# Designing a nanobody against an actinomycete ATP/GTP-binding protein

Target, an ATP/GTP-binding protein from Actinomycetes: MAQLARSSFVLPDPVIHASPRPEHLQLVGLPTWLWIDRGMWKPKSVTASVPGVSVTVTAKPALVVWWMGDGGKARCDGPGTPYSVGAAPAASSSDCSYTYSTSSAGQPENAFLVKSAITWTVRWSSGGQTGVLAPLTTTAASAFQVAQAQSLTTAPREV

Starting nanobody, numbered sequentially like the target: QVQLQESGGGLVQPGGSLRLSCAASGSTISNDFLGWYRQVPGKERELVATITPDGSTKFADSARGRFTISRGNAKNTVYLQMNNLKPEDTAVYYCWSARFGRRLYETWGQGTQVTVSS

Computed backbone of the complex, before any changes:
């Protein structure tokens, strides 16, 4: 084999979290809190060494873009803040949330496909020189079912 | 996955010139660190020249002033222009790349023989 992959340098995909949880219904008009695991929100570095040359590359997570499946996006400058159980039900996250305006009832599997994408800024250093590489992206997806928040006064079905 | 194939080696008289090419396949090299190394039988592989993605170059002392490294990103190829060749330049020349994506990938070519002899 002419190619060697180094297992110690793997940029992780985001681990998606939300409140309400992805396996539960989200509600139209009620903020959905969005976040990713904070343990992966840290710089990653690797060094390639061959005779006469050593290059170190560092990737730093910079932002998360959430594609919410309804055509909407949330752009967050960090990993988001986990929902606190004591927070008010209608409260929005201080740094990363999205409020759906339509239900997912017409979508495949009655769910929006939500995609989370981390943009990593990438820099290198070698022998006293430094530079920038093109940004890298890692992604994950989840399905969110979104329902109308209906009161009994808006439920016209009667027997 | 990048795969590298060198070409352009051969027999040349002292003072002559050769241009080595290293064609990459599988994916583009525009963000790769690239280089040329050489090896004489019984000795370790040694640096000849490297080029960064932004075009900065580094040369071994033995190559400085005589060799030029360049990349043709549109042709997915890295070149080594060797001028004023000397018998001491006789070796197998290897292309090297390091790609920094989700993982680090290092790749070597199969090598091309350069022989400088009268």
């Amino acid at each position: 084999m002419a190619q060697l992959a180094r297992s110690s340098f793997v940029l992780p995909d985001p681990v998606i979290h939300a409140s309400p949880r992805p396996e539960h219904l989200q509600l139209v008009g009620l903020p959905t809190w969005l976040w990713i695991d904070r343990g992966m929100w840290k710089p990653k570095s690797v060094t390639a060494s061959v005779p006469g040359v050593s290059v170190t590359v560092t990737a730093k997570p910079a932002l998360v873009v959430w594609w919410m499946g309804d055509g909407g996006k949330a752009r967050c400058d960090g990993p988001g803040t986990p929902y606190s159980v004591g927070a008010a039900p209608a409260a929005s996250s201080s740094d990363c949330s999205y409020t759906y305006s339509t239900s997912s009832a017409g979508q495949p599997e009655n769910a929006f496909l939500v995609k989370s994408a981390i943009t990593w800024t990438v820099r290198w250093s070698s022998g006293g020189q430094t530079g920038v590489l093109a940004p890298l992206t890692t992604t994950a997806a989840s399905a969110f079912q979104v329902a109308q928040a209906q009161s009994l006064t808006t439920a016209p079905r009667e027997v | 996955q990048v795969q590298l194939q060198e070409s352009g080696g051969g027999l040349v008289q002292p003072g002559g010139s050769l241009r080595l090419s290293c064609a990459a396949s599988g994916s583009t090299i525009s963000n790769d660190f690239l280089g040329w190394y050489r090896q004489v039988p019984g000795k370790e592989r040694e640096l000849v020249a490297t080029i960064t993605p932004d075009g900065s170059t580094k040369f071994a002392d033995s190559a400085r002033g005589r060799f030029t490294i360049s990349r043709g990103n549109a042709k997915n190829t890295v070149y080594l222009q060797m001028n004023n060749l000397k018998p001491e330049d006789t070796a197998v020349y290897y292309c090297w790349s390091a790609r920094f994506g989700r993982r680090l990938y290092e790749t070597w070519g199969q090598g091309t023989q350069v022989t400088v002899s009268s």

All structures and outcomes here are computed, and none has been tested experimentally.

## 1. Positions 54, 102, 104 and 106

What happens when the starting nanobody, our reference, takes p.Asp54Leu in CDR2 with p.Arg102Glu, p.Leu104Val and p.Glu106Leu in CDR3? Predicted affinity falls sharply, and no reliable pose emerges. The binder's Arg102 had formed a salt bridge with target Asp13, which glutamate would repel. That is a plausible cause, but the other swaps may share the blame.

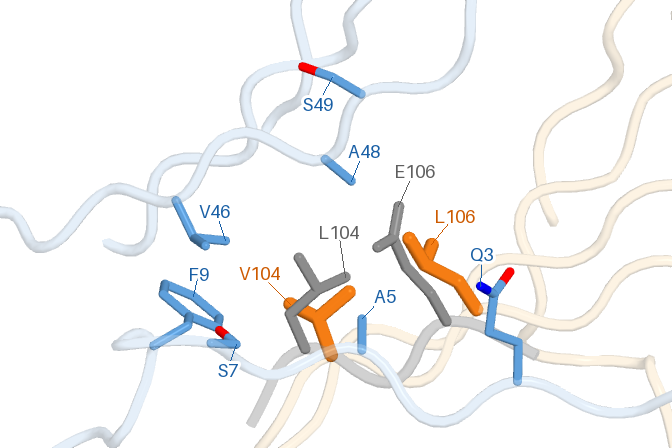
The swaps p.Leu104Val and p.Glu106Leu near target Ala5, Val46 and Ala48, with old side chains gray, new ones orange and target residues blue. Here and below, any dashes link polar atoms that lie close in one sampled model; some don't hold up in repeat predictions, and the text doesn't count them.

## 2. Positions 33, 54, 106 and 107

How does the reference take p.Phe33Asn, p.Asp54Val, p.Glu106Asp and p.Thr107Ile? It is predicted to bind far more weakly, with no dependable placement. In CDR1, Phe33 had rested against target Val55 and Trp124. A small, polar asparagine would cover that hydrophobic patch poorly, though its effect is not isolated here.

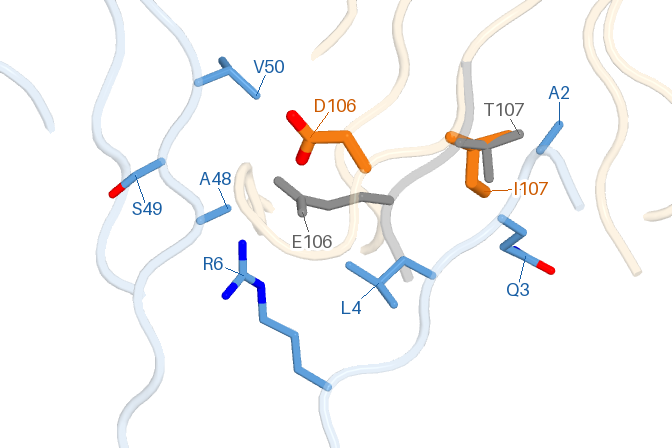
The swaps p.Glu106Asp and p.Thr107Ile, overlaid on the reference pose, near target Gln3, Leu4 and Arg6.

## 3. Position 56

Does p.Ser56Asn, in CDR2, make a difference? Predicted affinity is essentially unchanged. Serine only grazes target Gln129, and asparagine does the same, so the reference stays.

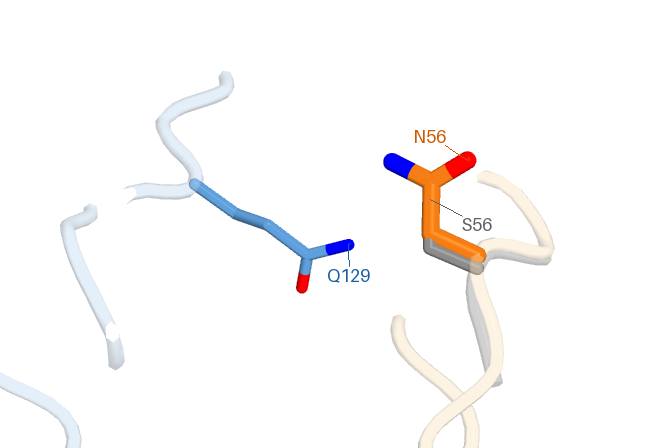
The swap p.Ser56Asn beside target Gln129.

## 4. Positions 100, 102, 103 and 105

What of p.Phe100Trp, p.Arg102Leu, p.Arg103Tyr and p.Tyr105Trp, all in CDR3? Together they are predicted to be harmful. Trp100 keeps target Val55 and Val57, trading Val46 for Ala48 and Leu133. Leu102 touches target Leu11 but lacks arginine's hydrogen bonds there and its salt bridge to Asp13. Tyr103 leaves target Val10 for Ala5 and Ser7, while Trp105 loses Gln3. The added hydrophobic bulk may not repay the lost polar bonds.

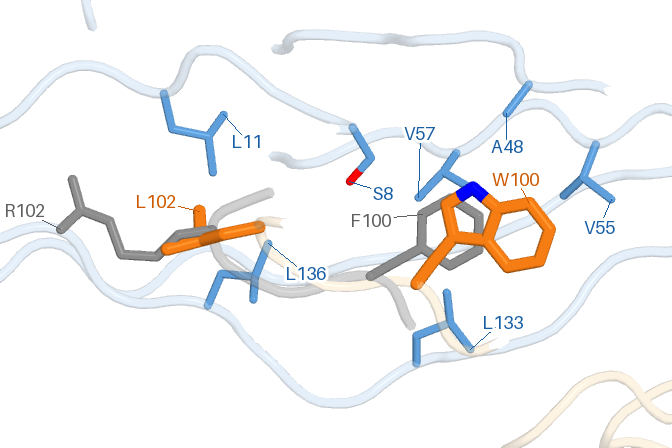
The swaps p.Phe100Trp and p.Arg102Leu among target Leu11, Val55, Val57 and Leu133.

## 5. Position 56

What does p.Ser56Arg do? The design is predicted to bind more tightly and becomes the reference. Where serine hardly met target Gln129, arginine lies against both Gln129 and Trp124 and hydrogen-bonds to the backbone of Thr130. Length probably matters, since asparagine is also polar but gained nothing.

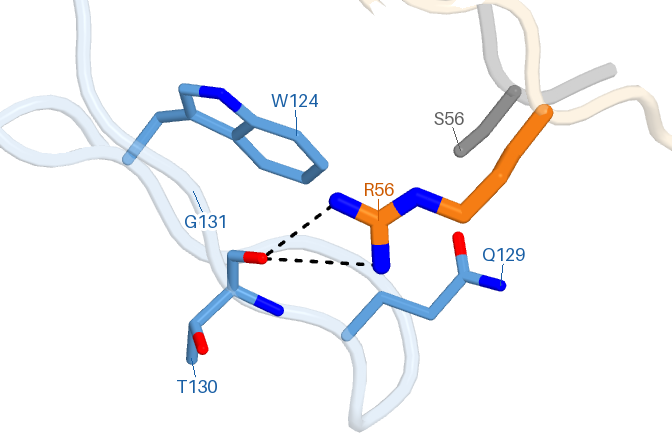
The swap p.Ser56Arg with target Trp124, Gln129 and Thr130.

## 6. Position 50

How does p.Thr50Ile fare in CDR2? Predicted affinity falls. Both threonine and isoleucine sit against target Val53, so the contacts do not explain the loss. A hydrophobic neighbor is no guarantee that a greasier side chain helps.

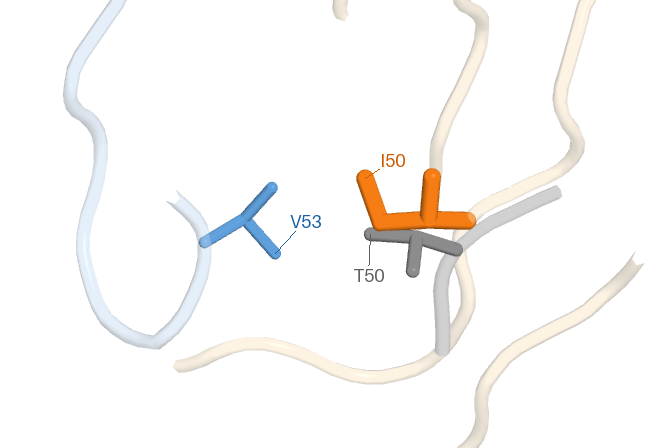
The swap p.Thr50Ile beside target Val53.

## 7. Position 106

Does p.Glu106Asn change anything? It is predicted to be harmless, but no improvement. In this reference, glutamate leans on target Ala48, whereas asparagine only brushes nearby residues. Elsewhere, binder Asn31 gains contact with target Leu133 and a hydrogen bond to the Ala134 backbone, perhaps offsetting the loss.

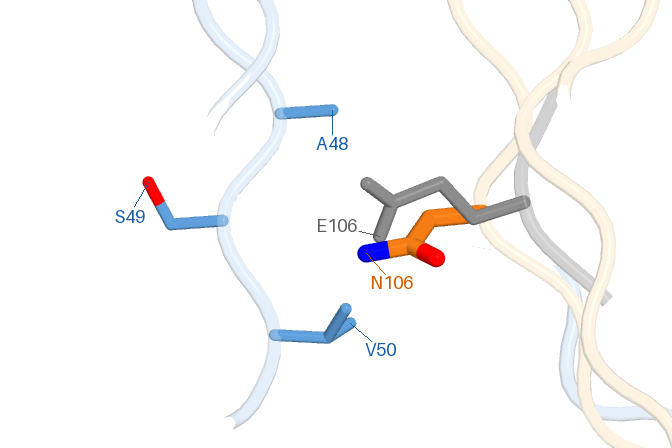
The swap p.Glu106Asn near target Ala48, Ser49 and Val50.

## 8. Position 106

And a hydrophobic residue here, with p.Glu106Ile? Predicted affinity holds steady. Isoleucine keeps the contact with target Ala48. Binder Asn31 reaches target Leu133, while binder Thr50 and Lys58 let go of Val53 and Gly52. The charge at position 106 seems dispensable.

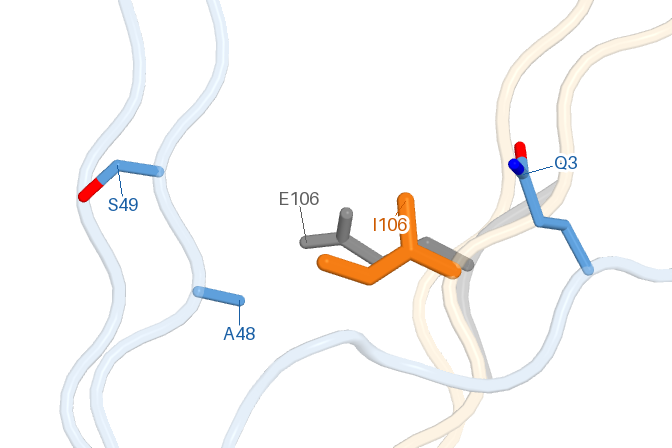
The swap p.Glu106Ile near target Gln3, Ala48 and Ser49.

## 9. Positions 31, 33, 102 and 107

What follows from p.Asn31Asp, p.Phe33Leu, p.Arg102Gln and p.Thr107Lys? The set is predicted to be very harmful, leaving the pose uncertain. The binder's Asn31 and Thr107 had hardly touched the target, so suspicion falls on the other swaps. Leucine lacks the ring that met target Trp124, and glutamine cannot form a salt bridge with Asp13.

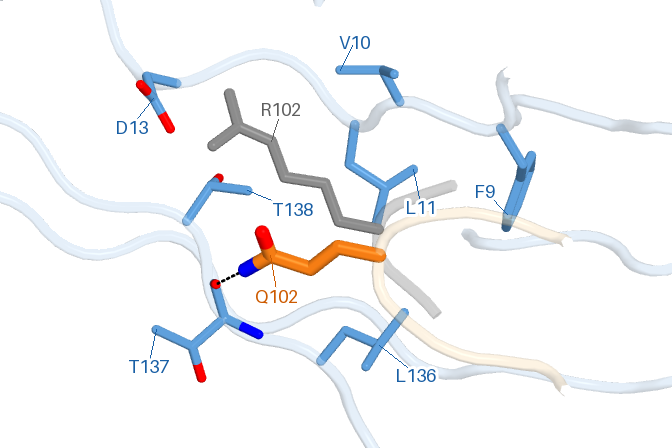
The swap p.Arg102Gln near target Leu11, Asp13 and Thr138.

## 10. Position 104

What does p.Leu104Asn do to CDR3? The design is predicted to bind more weakly. Leucine had nestled against target Ser7, Val46 and Ala48. Asparagine hydrogen-bonds to the Ser7 backbone and touches Ser8, but abandons the hydrophobic pair. Binder Arg102 also loses its backbone pairing with target Leu11, suggesting that Leu104 helps seat the loop.

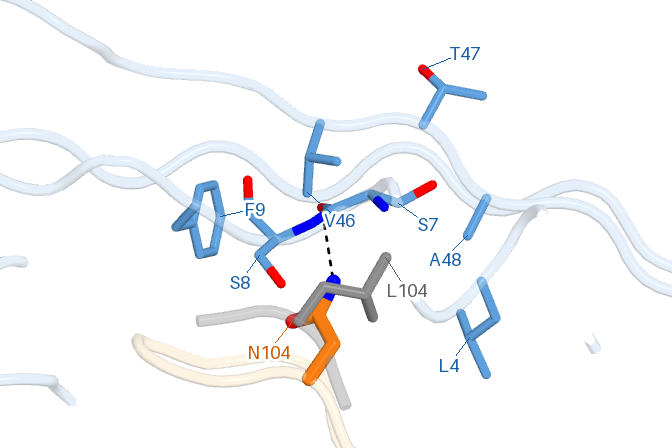
The swap p.Leu104Asn among target Ser7, Ser8, Val46 and Ala48.

## 11. Positions 33, 100, 102 and 103

How do the aromatic swaps p.Phe33Trp, p.Phe100Tyr, p.Arg102Tyr and p.Arg103Tyr fare together? Predicted affinity drops steeply, with no trustworthy pose. The binder's Phe100 had occupied a nonpolar patch of target Val46, Val55, Val57 and Leu133, where a hydroxyl might lack a partner. Arg102's salt bridge is also removed, so no single cause stands out.

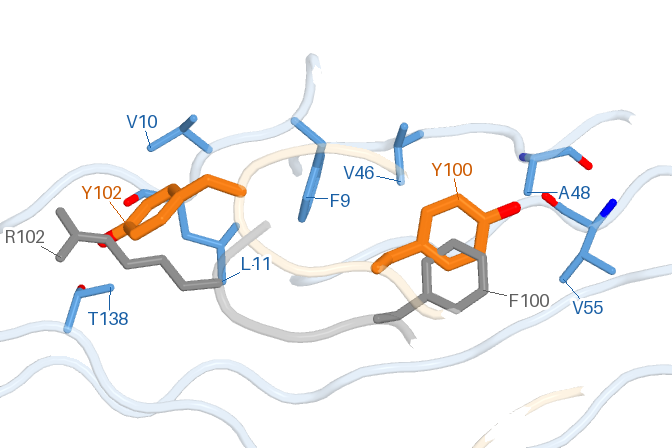
The swaps p.Phe100Tyr and p.Arg102Tyr, overlaid on the reference pose, near target Leu11, Val46 and Val55.

## 12. Position 53

What about p.Pro53Lys in CDR2? This swap alone is predicted to be very harmful, and the binder finds no convincing pose. Proline had rested on target Leu133. Its compact ring probably both suits that nonpolar neighbor and shapes the loop, jobs that a flexible, charged lysine would do poorly.

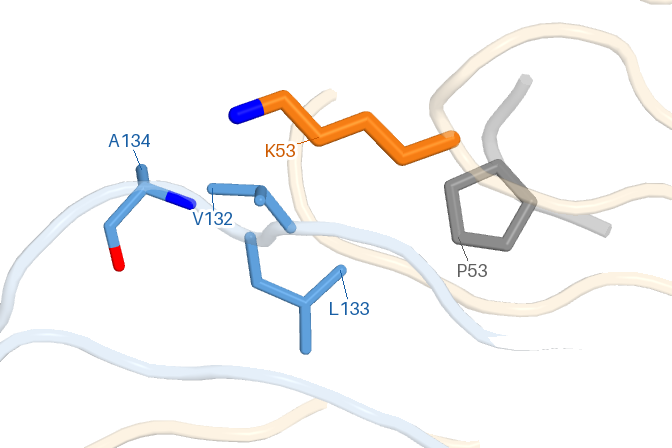
The swap p.Pro53Lys near target Val132, Leu133 and Ala134.

## 13. Position 104

Can an isomer stand in, as in p.Leu104Ile? Predicted affinity falls. Isoleucine keeps target Val46 but loses Ala48 and Ser7, and its backbone pairs with Arg6 instead of Ser7. With both asparagine and isoleucine falling short, the site appears to need leucine's shape as well as its hydrophobicity.

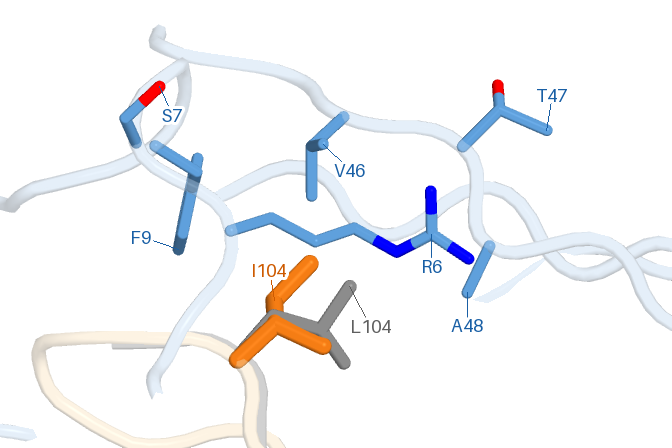
The swap p.Leu104Ile among target Arg6, Ser7, Val46 and Ala48.

## 14. Position 101

What comes of p.Gly101Asn in CDR3? Predicted affinity rises, making this the reference. Like glycine, asparagine only skims target Leu136, so its own contacts do not explain the gain. Binder Phe100 now reaches target Leu11 while leaving Leu133, Leu104 reaches Thr47, and Pro53 reaches Trp124. Replacing a flexible glycine may settle the loop into a better fit.

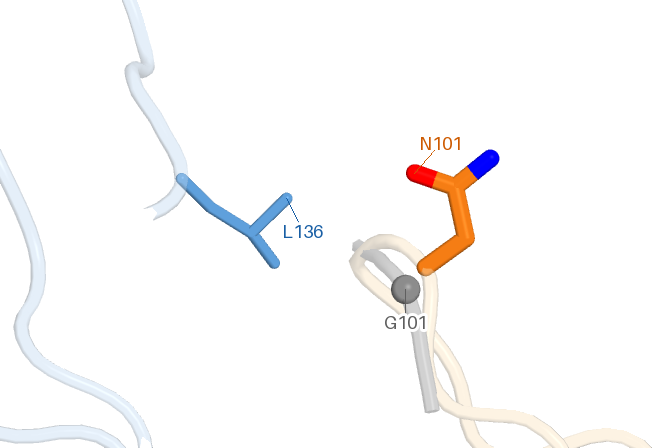
The swap p.Gly101Asn beside target Leu136.

## 15. Position 106

Does p.Glu106Asn behave differently in this reference? Again, predicted affinity hardly moves. Glutamate's backbone bond to target Ala5 and its packing on Ala48 give way to glancing contacts. New packing elsewhere, including binder Trp96 on target Val53 and Leu104 on Val57, may compensate.

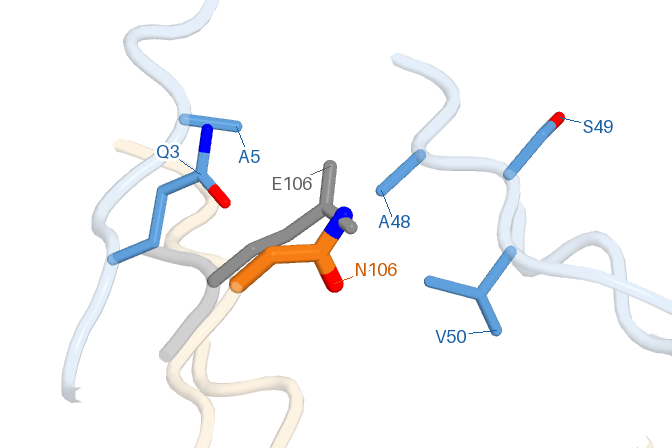
The swap p.Glu106Asn near target Gln3, Ala5 and Ala48.

## 16. Position 106

What if the acid is shortened, with p.Glu106Asp? The swap is predicted to be neutral, and the reference stays. Aspartate forms a salt bridge with target Arg6 and pairs its backbone with Leu4 instead of Ala5, but loses Ala48. A new salt bridge need not bring a net gain.

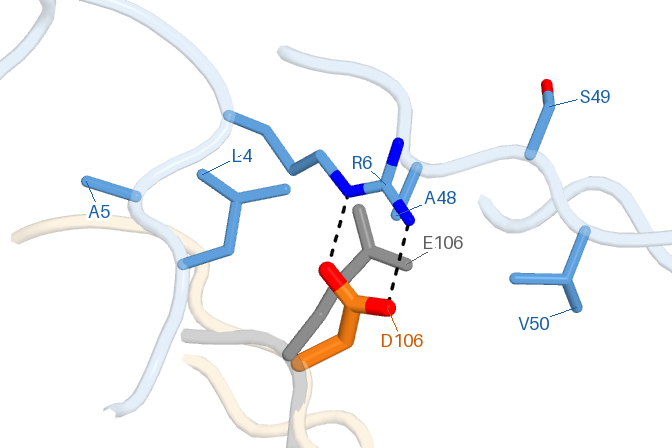
The swap p.Glu106Asp near target Leu4, Arg6 and Ala48.

## 17. Positions 58, 96, 101 and 102

Where do p.Lys58Val, p.Trp96Leu, p.Asn101Asp and p.Arg102Leu lead? The design is predicted to bind much more weakly. Val58 loses lysine's hydrogen bond to target Gly52, Leu96 still meets Val50, and Asp101 still skims Leu136. Leu102 retains only packing on target Leu11, giving up the hydrogen bonds, the Asp13 salt bridge, Val10 and Thr138. That is the largest visible loss, though its share is not isolated.

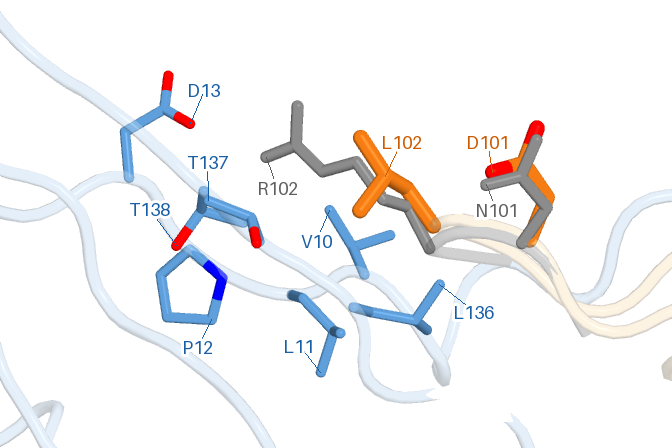
The swaps p.Arg102Leu and p.Asn101Asp near target Leu11, Asp13 and Leu136.

## 18. Positions 58, 98, 105 and 106

What is the effect of p.Lys58Asn in CDR2 with p.Ala98Leu, p.Tyr105Leu and p.Glu106Asn in CDR3? The combination is predicted to be helpful and becomes the reference. Alanine had scarcely reached target Ala48, whereas Leu98 packs against both Ala48 and Val55. Leu105 keeps target Leu4 but drops Arg6, Asn106 pairs its backbone with Gln3, and Asn58 gives up the bond to Gly52. Filling hydrophobic space at position 98 is an appealing explanation, but that swap is never tested alone.

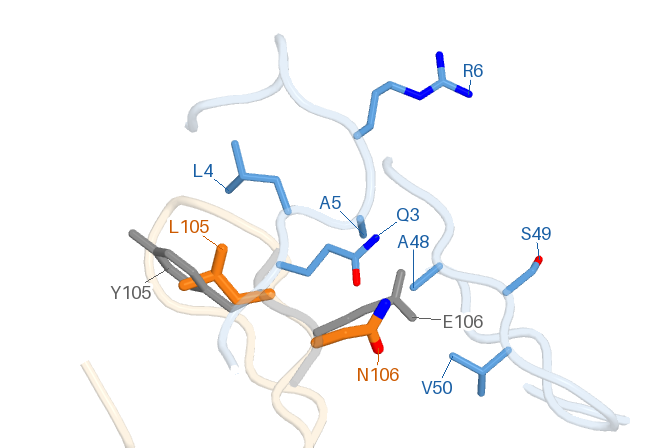
The swaps p.Glu106Asn and p.Tyr105Leu near target Gln3, Leu4 and Arg6.

## What this target wants

The best design carries p.Ser56Arg, p.Lys58Asn, p.Ala98Leu, p.Gly101Asn, p.Tyr105Leu and p.Glu106Asn, and is predicted to bind far more tightly than the start.

Its sequence is: QVQLQESGGGLVQPGGSLRLSCAASGSTISNDFLGWYRQVPGKERELVATITPDGRTNFADSARGRFTISRGNAKNTVYLQMNNLKPEDTAVYYCWSLRFNRRLLNTWGQGTQVTVSS

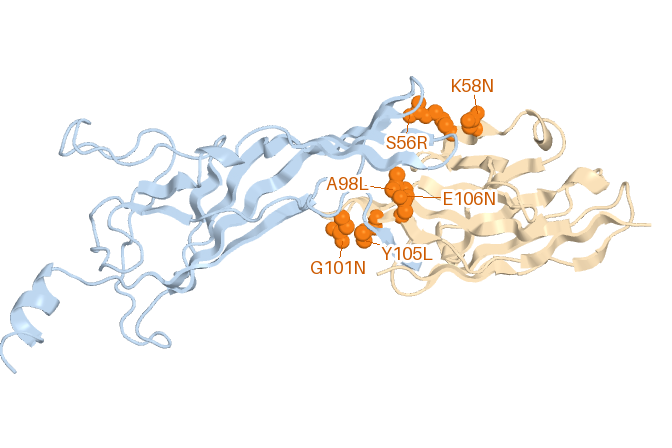
The final complex, with the target pale blue, the binder pale orange and side chains that differ from the start as orange spheres.

The predictions favor well-fitted nonpolar side chains over the target's hydrophobic strands. The binder's Phe33 covers target Val55 and Trp124, Pro53 meets Trp124 and Leu133, Leu98 meets Ala48 and Val55, and Leu104 meets Val46 and Ala48. Phe100 sits among target Phe9, Leu11, Val57 and Leu136, while CDR3 and the following Trp108 pair their backbone with the target's N-terminal stretch.

They also favor long, polar arginines: binder Arg56 reaching target Trp124 and the Thr130 backbone, and Arg102 engaging Leu11 and Asp13. Asparagine is preferred to glycine at binder position 101, while position 106 tolerates acidic, neutral polar and hydrophobic residues.

The predictions argue against lysine at binder position 53, isoleucine at 50, and asparagine or isoleucine at 104. Every design that replaces Phe33, Phe100 or Arg102 also loses predicted affinity, though always alongside other swaps.